Substitutions in a minibinder against an acyl-CoA dehydrogenase family protein

The target is an acyl-CoA dehydrogenase family protein from Actinomycetes.

Target sequence: TLRRAHVALAAVQLGVTRGALAHATSYLSERRQFGRPLGTFQAVAHQLADCHIDIEAAGVTLWQAATRLDDADGADADPADHDPADLDRTALVAKWWATDAGQRVVHRVQHVHGGIGVDLDYPVHRHYLWGKEIAGTLGGPGADLDRLGAVLAATEVTAS

Starting binder sequence: SDDDEDNRRFRRRKERDLEEVAQEILNMARRTGDPEAVKEAEKIVEDMVRRQEKILDAVDEDNQ

This is the structural model for those sequences.
Amino acid sequence: TLRRAHVALAAVQLGVTRGALAHATSYLSERRQFGRPLGTFQAVAHQLADCHIDIEAAGVTLWQAATRLDDADGADADPADHDPADLDRTALVAKWWATDAGQRVVHRVQHVHGGIGVDLDYPVHRHYLWGKEIAGTLGGPGADLDRLGAVLAATEVTAS
Amino acid sequence: SDDDEDNRRFRRRKERDLEEVAQEILNMARRTGDPEAVKEAEKIVEDMVRRQEKILDAVDEDNQ
């Protein structure tokens, strides 16, 4: 279904985004000289904190969407307790936040890495680009969703 | 029930993730050798904790 496609894409996007942050954190942890002058340290530290918060927000909305879908699909589910429109909105919110947070985190991670020179083949960067293309196929924040959702949902049903 | 247990596991994971990032920021500050960087790192960590609490509180309200 479209709901499951949105949740799956949000999970892929968030995984790529977490990987990008993990790479940035590992790089900064290994530096011998960092944060001179003090303003340079402040800028990097704020970027890492903001990345964490963006990932936290996306992760929470993803967890909510997945949990609500699992509850709705459970053997004891009461259909009156699981409004289809609410499930759709929750999944869409999760996809939207994962996409928006992913773009911000990658931008911040690239900014932090600007001082280390060009790294041609970060594995996480390649996964992020692939996830971004899928998110673009489903549309950005809301606008293209209706145009692409039915096609992608039909594809996932046949893949089972 | 299982929902309560899953919720507690989720929140514990988020707390561990925050602690890891906070520790990395503090470690980076200590490596600068500048005591002012440590003070700034502590401020950033406190702000990050507060921001995460707001996110988790908003989720709890939405589930009401």
């Amino acid at each position: 279904t479209l709901r499951r496609a949105h949740v799956a894409l949000a999970a892929v996007q968030l995984g790529v985004t977490r990987g990008a942050l993990a790479h940035a954190t590992s790089y900064l942890s290994e530096r011998r000289q960092f944060g001179r002058p003090l303003g340079t340290f402040q800028a990097v530290a704020h970027q890492l904190a903001d990345c964490h918060i963006d990932i936290e927000a996306a992760g929470v909305t993803l967890w909510q969407a997945a949990t609500r879908l699992d509850d709705a699909d459970g053997a004891d589910a009461d259909p009156a307790d699981h409004d289809p429109a609410d499930l759709d909105r929750t999944a869409l919110v999760a996809k939207w936040w994962a996409t928006d947070a992913g773009q911000r985190v990658v931008h911040r991670v690239q900014h932090v890495h600007g001082g280390i020179g060009v790294d041609l083949d970060y594995p996480v960067h390649r996964h992020y680009l692939w996830g971004k293309e899928i998110a673009g196929t489903l549309g950005g924040p809301g606008a293209d969703l209706d145009r692409l959702g039915a096609v992608l949902a039909a594809t996932e049903v046949t893949a089972s | 029930s299982d929902d309560d247990e899953d919720n507690r596991r989720f929140r514990r994971r988020k707390e561990r993730d925050l602690e890891e990032v906070a520790q990395e920021i503090l470690n980076m500050a200590r490596r600068t050798g500048d005591p002012e960087a440590v003070k700034e790192a502590e401020k950033i960590v406190e702000d990050m904790v507060r921001r995460q609490e707001k996110i988790l509180d908003a989720v709890d309200e939405d589930n009401q």

All structures and binding outcomes here come from computation, and none has been measured.

1. Q: The binder's Phe10, in its first helix, rests on the target's Val60 and Trp63. What follows from changing phenylalanine 10 to tryptophan?

A: The modelled interface deteriorates sharply, and the binder has no reliable placement. Tryptophan is larger but still aromatic, and the contacts do not explain the loss. The starting sequence remains the working design.

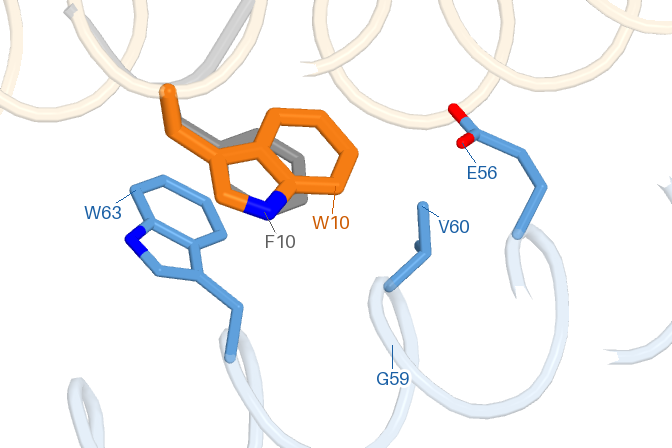
Phenylalanine 10 to tryptophan, overlaid on the earlier pose near Val60 and Trp63, with the old side chain gray, the new one orange and target residues blue. Each close-up shows one of several predicted models, with close polar atoms joined by dashes; the text goes by what most predictions agree on, which may be fewer bonds.

2. Q: What about phenylalanine 10 to proline, isoleucine 25 to leucine and isoleucine 55 to leucine together? Besides Phe10's contacts, Ile25 grazes the target's Phe41, Ala45 and Ala49, while Ile55, in the second helix, lies against its Glu56, Ala57 and Val60.

A: The combination is predicted to weaken binding greatly and is dropped. No dependable pose emerges. Helix-breaking proline is a plausible cause, though no substitution is isolated.

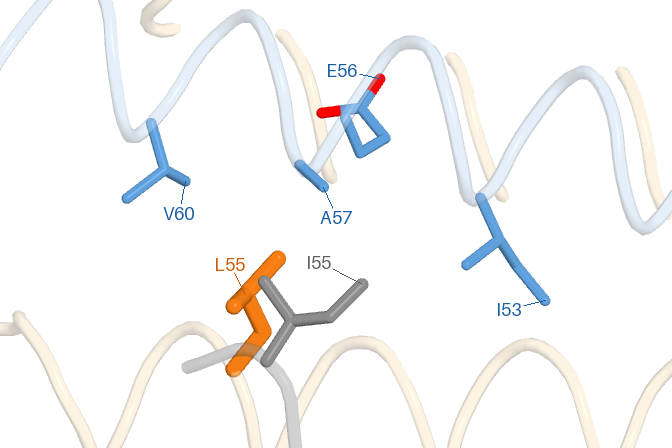
Isoleucine 55 to leucine, with the target's Ile53, Glu56, Ala57 and Val60.

3. Q: The binder's Leu18 only brushes the target's His52. How does leucine 18 to lysine fare?

A: The modelled interface deteriorates badly, leaving the binding position uncertain, so Leu18 stays. So slight a contact explains little; leucine may instead help hold the binder's helices together.

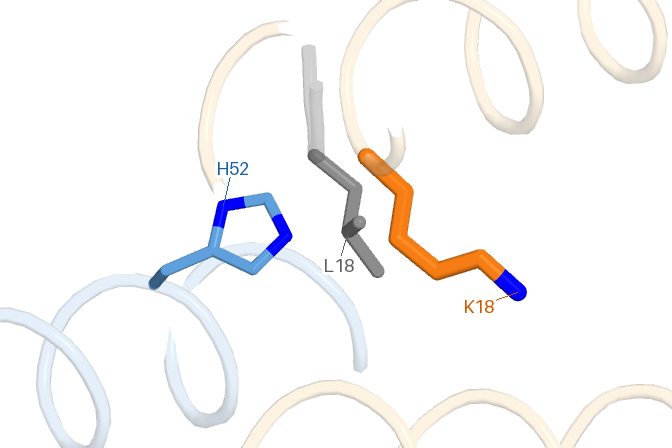
Leucine 18 to lysine, overlaid on the earlier pose near the target's His52.

4. Q: Near the binder's C-terminus, Val59 touches the target's Val60 and Gln64. What does valine 59 to isoleucine do?

A: Predicted binding is essentially unchanged, and valine is retained. Isoleucine meets the same residues, so its extra carbon apparently adds nothing useful.

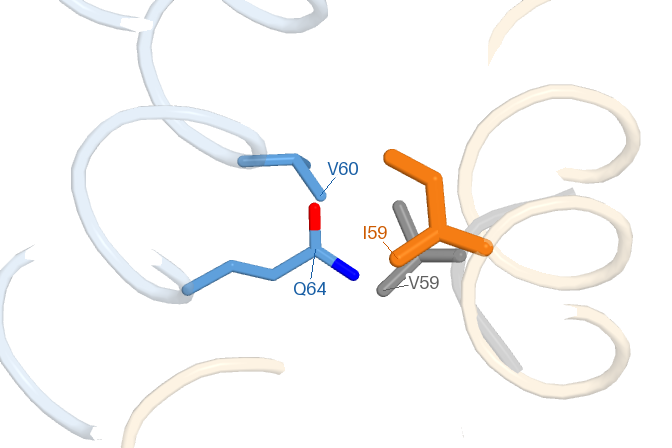
Valine 59 to isoleucine, beside the target's Val60 and Gln64.

5. Q: Val21, in the binder's first helix, sits against the target's His52. What comes of valine 21 to phenylalanine?

A: The modelled interface improves greatly, and this becomes the working design. The ring keeps His52 and reaches the target's Leu21 and Leu48, probably filling a hydrophobic space that valine cannot span. The binder's Ile25 also settles against Leu48, although its Met48 leaves the target's Ile53 and its Gln52 loses a hydrogen bond to His52.

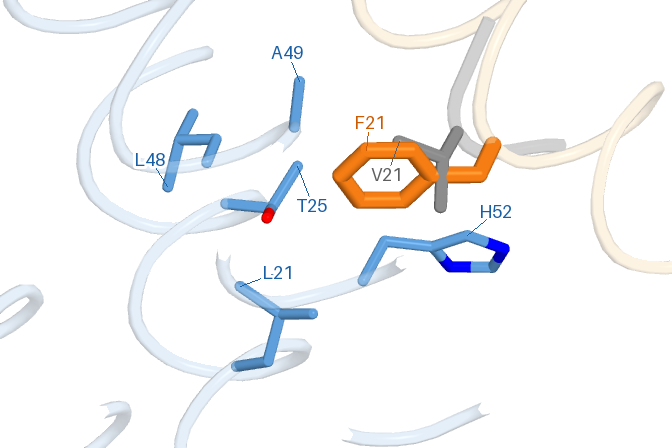
Valine 21 to phenylalanine, among the target's Leu21, Leu48 and His52.

6. Q: The binder's Phe10 covers the target's Val60 and Trp63, Met28 nestles among Leu28, Ser29, Phe34 and Leu48, and Val59 touches Val60. What happens with phenylalanine 10 to methionine, methionine 28 to tyrosine and valine 59 to threonine?

A: Together they are predicted to weaken binding severely, with no trustworthy pose, and none is kept. Losing the ring at 10 or forcing a rigid one in at 28 could be responsible.

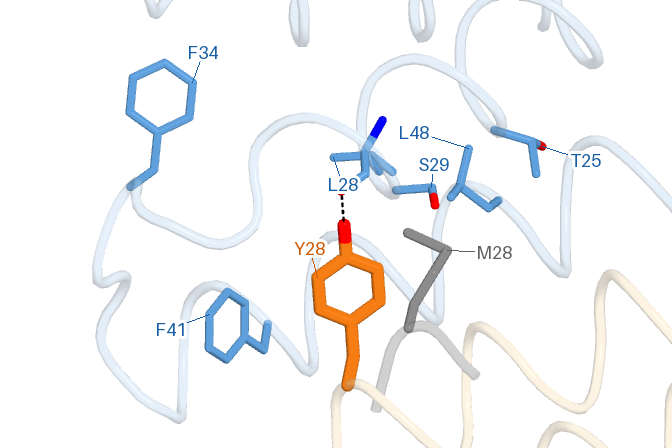
Methionine 28 to tyrosine, near the target's Leu28, Ser29, Phe34 and Leu48.

7. Q: The binder's Ile25 now contacts the target's Leu48, Ile55 contacts Ala57 and Val60, and Phe10 keeps its partners. What of phenylalanine 10 to histidine, isoleucine 25 to glutamate and isoleucine 55 to leucine?

A: The working design stands, because the modelled interface deteriorates steeply and no pose is convincing. Burying glutamate against a leucine would be costly, but the more polar ring at 10 may also contribute.

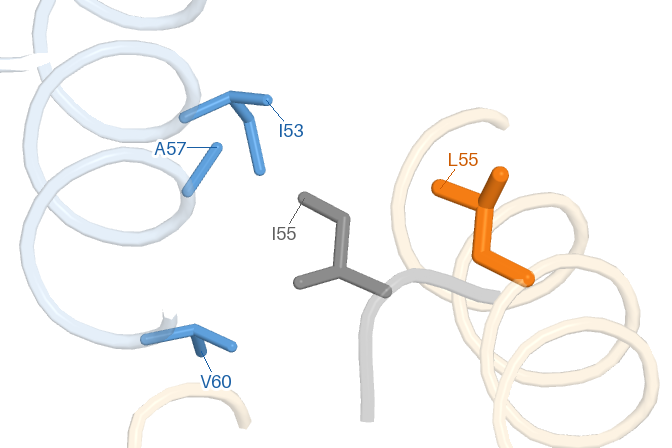
Isoleucine 55 to leucine, overlaid on the earlier pose near the target's Ala57 and Val60.

8. Q: What does methionine 28 to alanine do alone, at the binder position that meets the target's Leu28, Ser29, Phe34 and Leu48?

A: It is predicted to weaken binding drastically, and Met28 stays. The model cannot settle on a placement. Alanine presumably leaves a gap where the long, flexible methionine fits a largely hydrophobic hollow.

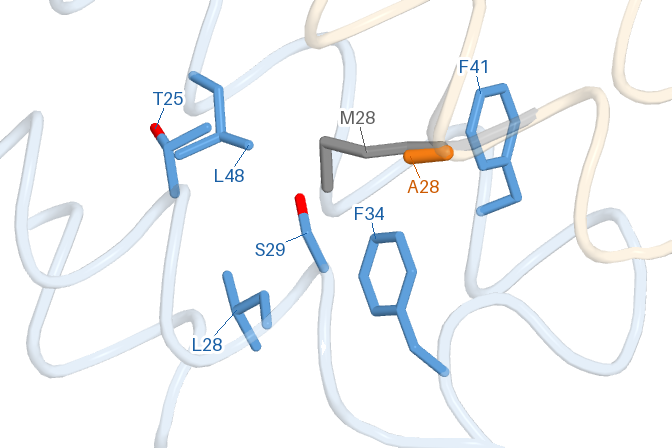
Methionine 28 to alanine, overlaid on the earlier pose near the target's Leu28, Phe34 and Leu48.

9. Q: The binder's Glu24 leans on the target's Thr25, and its Ile25 on Leu48. How do glutamate 24 to leucine and isoleucine 25 to methionine fare together?

A: The modelled interface deteriorates heavily, and both are discarded. Leu24 still touches Thr25, while Met25 meets Ala45 instead of Leu48. The binder's Phe21 loses the target's Leu21, and Met28 loses Phe34 and Leu48. New contacts with the target's Gly39, Thr40 and Ile53 apparently cannot compensate for this disturbed hydrophobic packing.

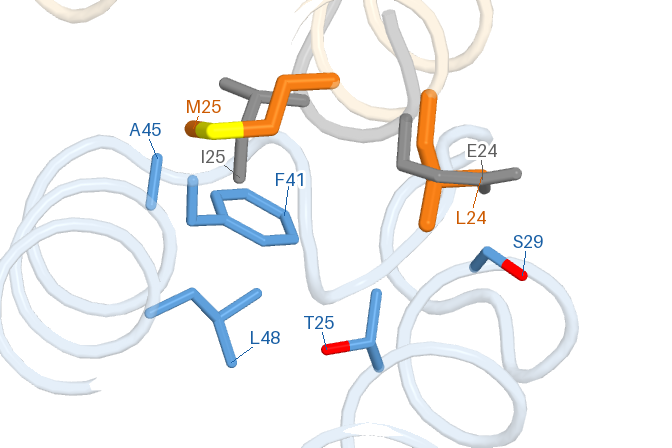
Isoleucine 25 to methionine and glutamate 24 to leucine, near the target's Thr25, Ala45 and Leu48.

10. Q: Near the binder's N-terminus, Asp6 scarcely reaches the target's Trp63. What is the effect of aspartate 6 to arginine?

A: The substitution is predicted to strengthen binding and enters the working design. Arg6 lies along the target's Trp63 and Thr67 and forms a salt bridge with Asp71. Its length and positive charge both seem suited to this acidic edge.

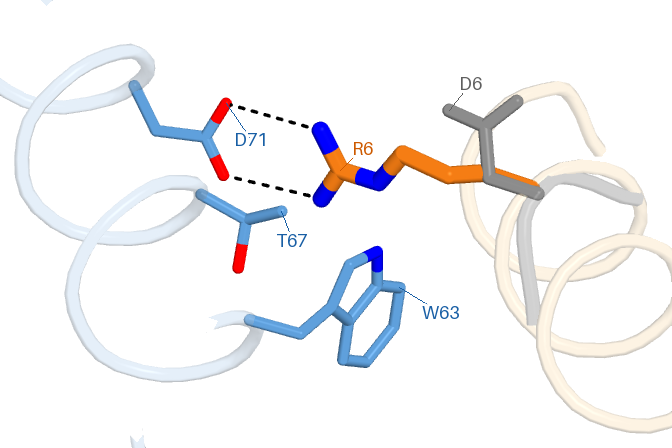
Aspartate 6 to arginine, with the target's Trp63, Thr67 and Asp71.

11. Q: With Phe21 and Arg6 in place, the binder's Phe10 still rests on the target's Val60 and Trp63. What does phenylalanine 10 to tryptophan do now?

A: The modelled interface holds about level, and Phe10 remains. Tryptophan keeps the same partners; the binder's Asn7 gains a hydrogen bond to Trp63, while its Asp62 loses a salt bridge with the target's Arg68. The contrast with design 1 suggests that better anchoring elsewhere makes this substitution tolerable.

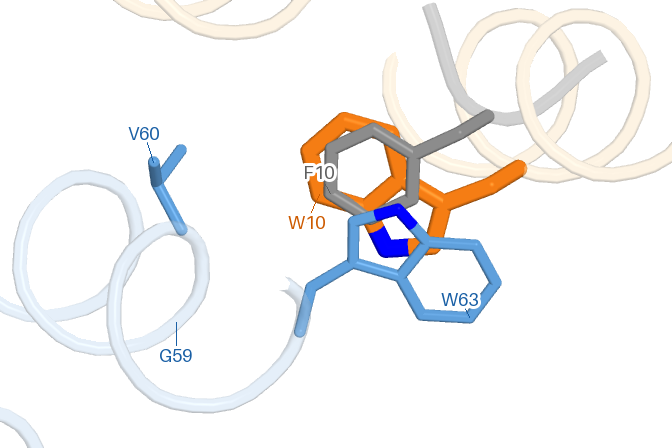
Phenylalanine 10 to tryptophan, beside the target's Gly59, Val60 and Trp63.

12. Q: The binder's Lys14 forms a salt bridge with the target's Glu56 but sits near its positively charged Arg18. The binder's Gln52 skims His52, Ile53 and Glu56. What follows from lysine 14 to glutamine with glutamine 52 to valine?

A: The modelled interface improves, and both are carried forward. Gln14 still touches Glu56, without the salt bridge or the like-charge pairing, and Val52 fits against Ile53 and Glu56. The binder's Ile25 shifts from the target's Leu48 to Ala49. Reduced repulsion, closer packing or both may explain the gain.

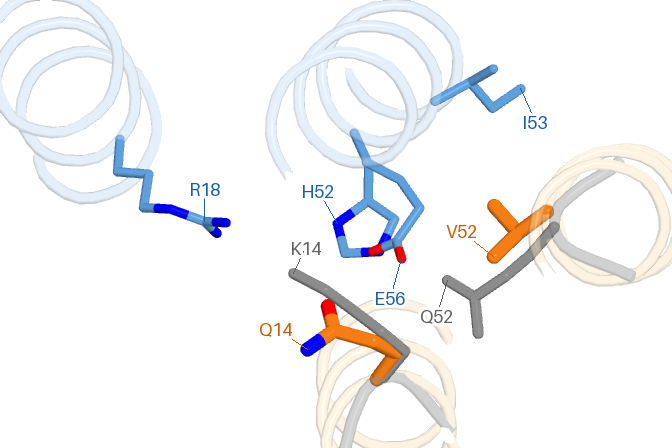
Glutamine 52 to valine and lysine 14 to glutamine, near the target's Arg18, Ile53 and Glu56.

13. Q: The binder's Gln14 touches the target's Glu56, Phe10 meets Val60 and Trp63, and Ile55 meets Ala57 and Val60. What about phenylalanine 10 to isoleucine, glutamine 14 to aspartate and isoleucine 55 to leucine?

A: This set is predicted to weaken binding markedly and is set aside. No credible pose remains. Aspartate could repel Glu56, and position 10 loses its ring, but these effects cannot be separated.

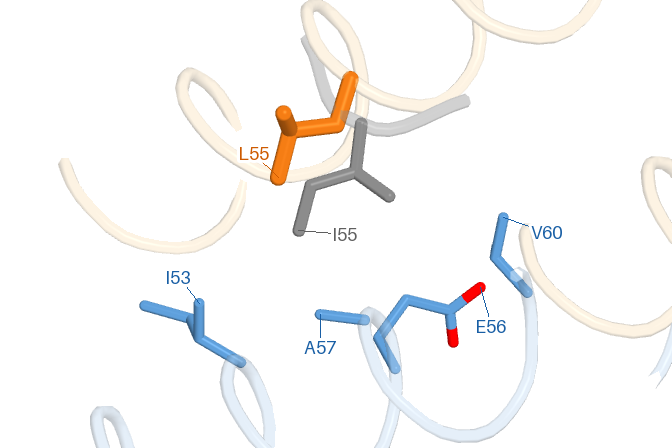
Isoleucine 55 to leucine, overlaid on the earlier pose near the target's Glu56, Ala57 and Val60.

14. Q: The binder's Glu24 now barely reaches the target's Thr25 and Ser29, Glu40 hydrogen-bonds to Gln42, and Val59 touches Val60. How do glutamate 24 to phenylalanine, glutamate 40 to serine and valine 59 to asparagine fare?

A: All three join the working design, as the modelled interface improves. Phe24 lies on Thr25, Ser40 preserves the bond to Gln42, and Asn59 keeps Val60 while hydrogen-bonding to the target's Gln64. The binder's Asn7 also gains a hydrogen bond to Trp63. Added packing and polar pairing may both help, so no single substitution earns the credit.

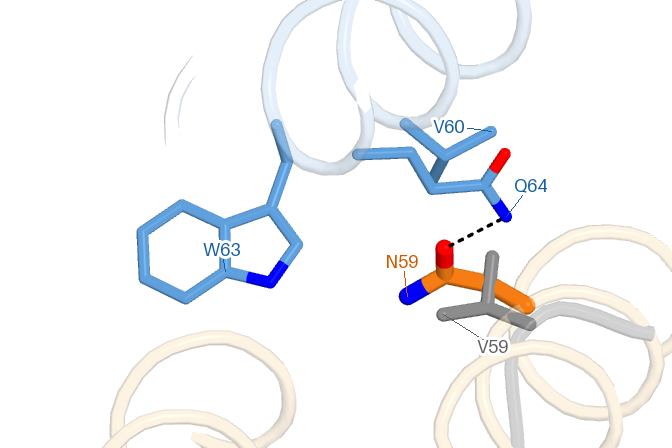
Valine 59 to asparagine, with the target's Val60, Trp63 and Gln64.

15. Q: The binder's Phe10 still contacts the target's Val60 and Trp63, and Ile55 its Ala57 and Val60. What comes of phenylalanine 10 to tryptophan with isoleucine 55 to leucine?

A: Predicted binding hardly moves, and neither is adopted. Trp10 keeps the same partners, while Leu55 holds Ala57 and trades Val60 for Glu56. Leucine is tolerated here, which hints that its companion substitutions drove the losses in designs 2, 7 and 13.

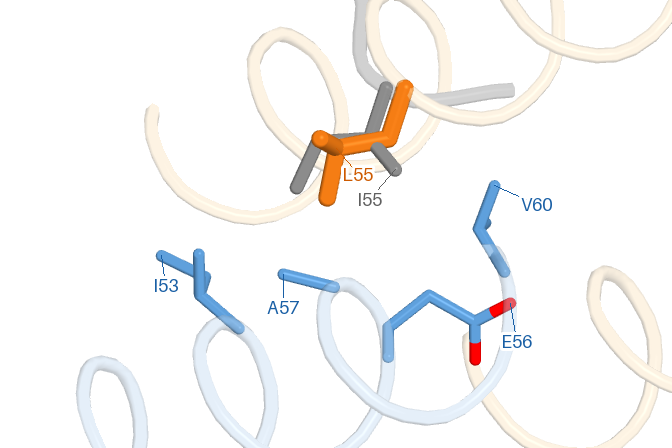
Isoleucine 55 to leucine, beside the target's Glu56, Ala57 and Val60.

16. Q: The binder's Phe21 sits among the target's Leu21, Thr25, Leu48 and His52. What does phenylalanine 21 to proline do?

A: The modelled interface deteriorates profoundly, with no believable pose, and Phe21 stays. Proline removes the aromatic ring and probably distorts the first helix as well.

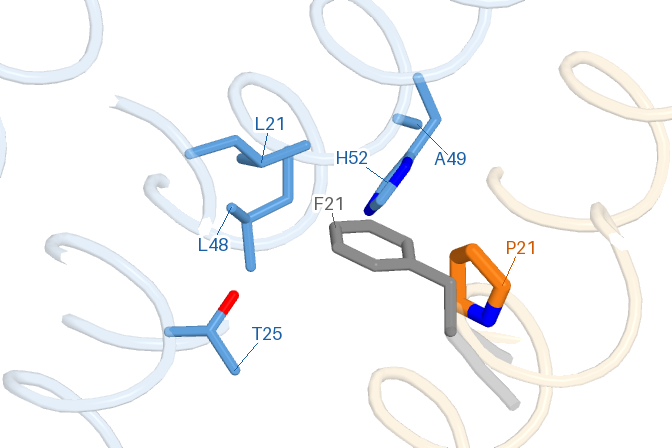
Phenylalanine 21 to proline, among the target's Leu21, Thr25, Leu48 and His52.

17. Q: What happens with phenylalanine 10 to tyrosine and isoleucine 55 to tyrosine, where both old residues touch the target's Val60, Phe10 also meeting Trp63 and Ile55 Ala57?

A: The modelled interface comes out much the same, so the working design is unchanged. Tyr10 keeps Trp63 and hydrogen-bonds to the backbone of the target's Gly59, and Tyr55 keeps Ala57. Both lose Val60, perhaps offsetting the new bond.

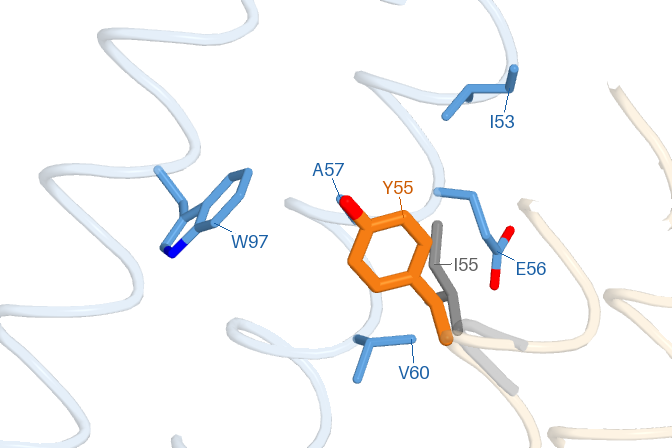
Isoleucine 55 to tyrosine, near the target's Ala57, Val60 and Trp97.

18. Q: The binder's Phe24 rests on the target's Thr25. What is the result of phenylalanine 24 to lysine?

A: Lysine is predicted to weaken binding substantially and is not kept. The binder's placement becomes uncertain. Lost ring packing may matter, but earlier designs hold a pose with glutamate here, so the positive charge itself may be unwelcome.

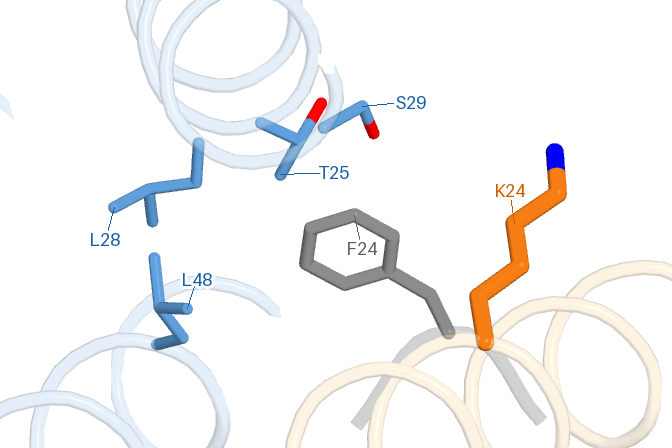
Phenylalanine 24 to lysine, overlaid on the earlier pose near the target's Thr25, Leu28 and Ser29.

Design 14 is the best overall, with a confidently modelled interface predicted to be far better than the starting one. It carries Arg6, Gln14, Phe21, Phe24, Ser40, Val52 and Asn59.

Final binder sequence: SDDDERNRRFRRRQERDLEEFAQFILNMARRTGDPEAVKSAEKIVEDMVRRVEKILDANDEDNQ

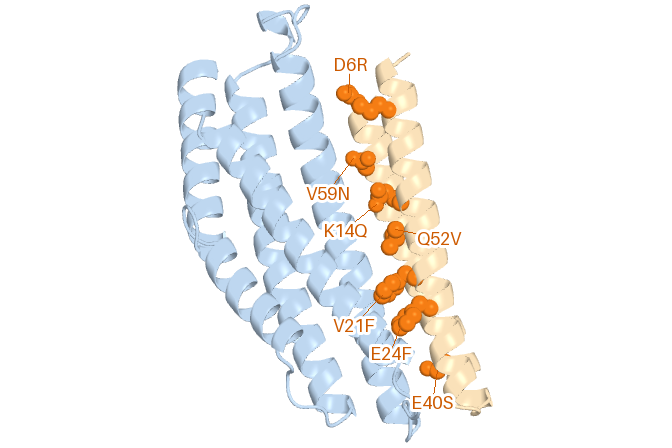
The final complex, with the target pale blue, the binder pale orange and side chains that differ from the start as orange spheres.

What does this target want? The predictions favor a hydrophobic center, with the binder's Phe21 against the target's Leu21, Leu48 and His52, and its Met28 against Phe34, Phe41 and Leu48. They favor an aromatic residue at binder position 10 beside the target's Trp63, and arginine at 6 to reach Asp71. The binder's Leu18 and Ile25 are best retained, while position 55 accepts leucine or tyrosine in the pairs tried. Neutral Gln14 with Val52 near the target's Glu56 is favored as a set, as is Phe24 with the small, polar Ser40 and Asn59.

The predictions argue against proline within the first helix, lysine at binder position 18 or 24, and shrinking Met28. Less certainly, since they appear only in combinations, they also disfavor acidic residues at 14 or 25 and nonaromatic residues or histidine at 10.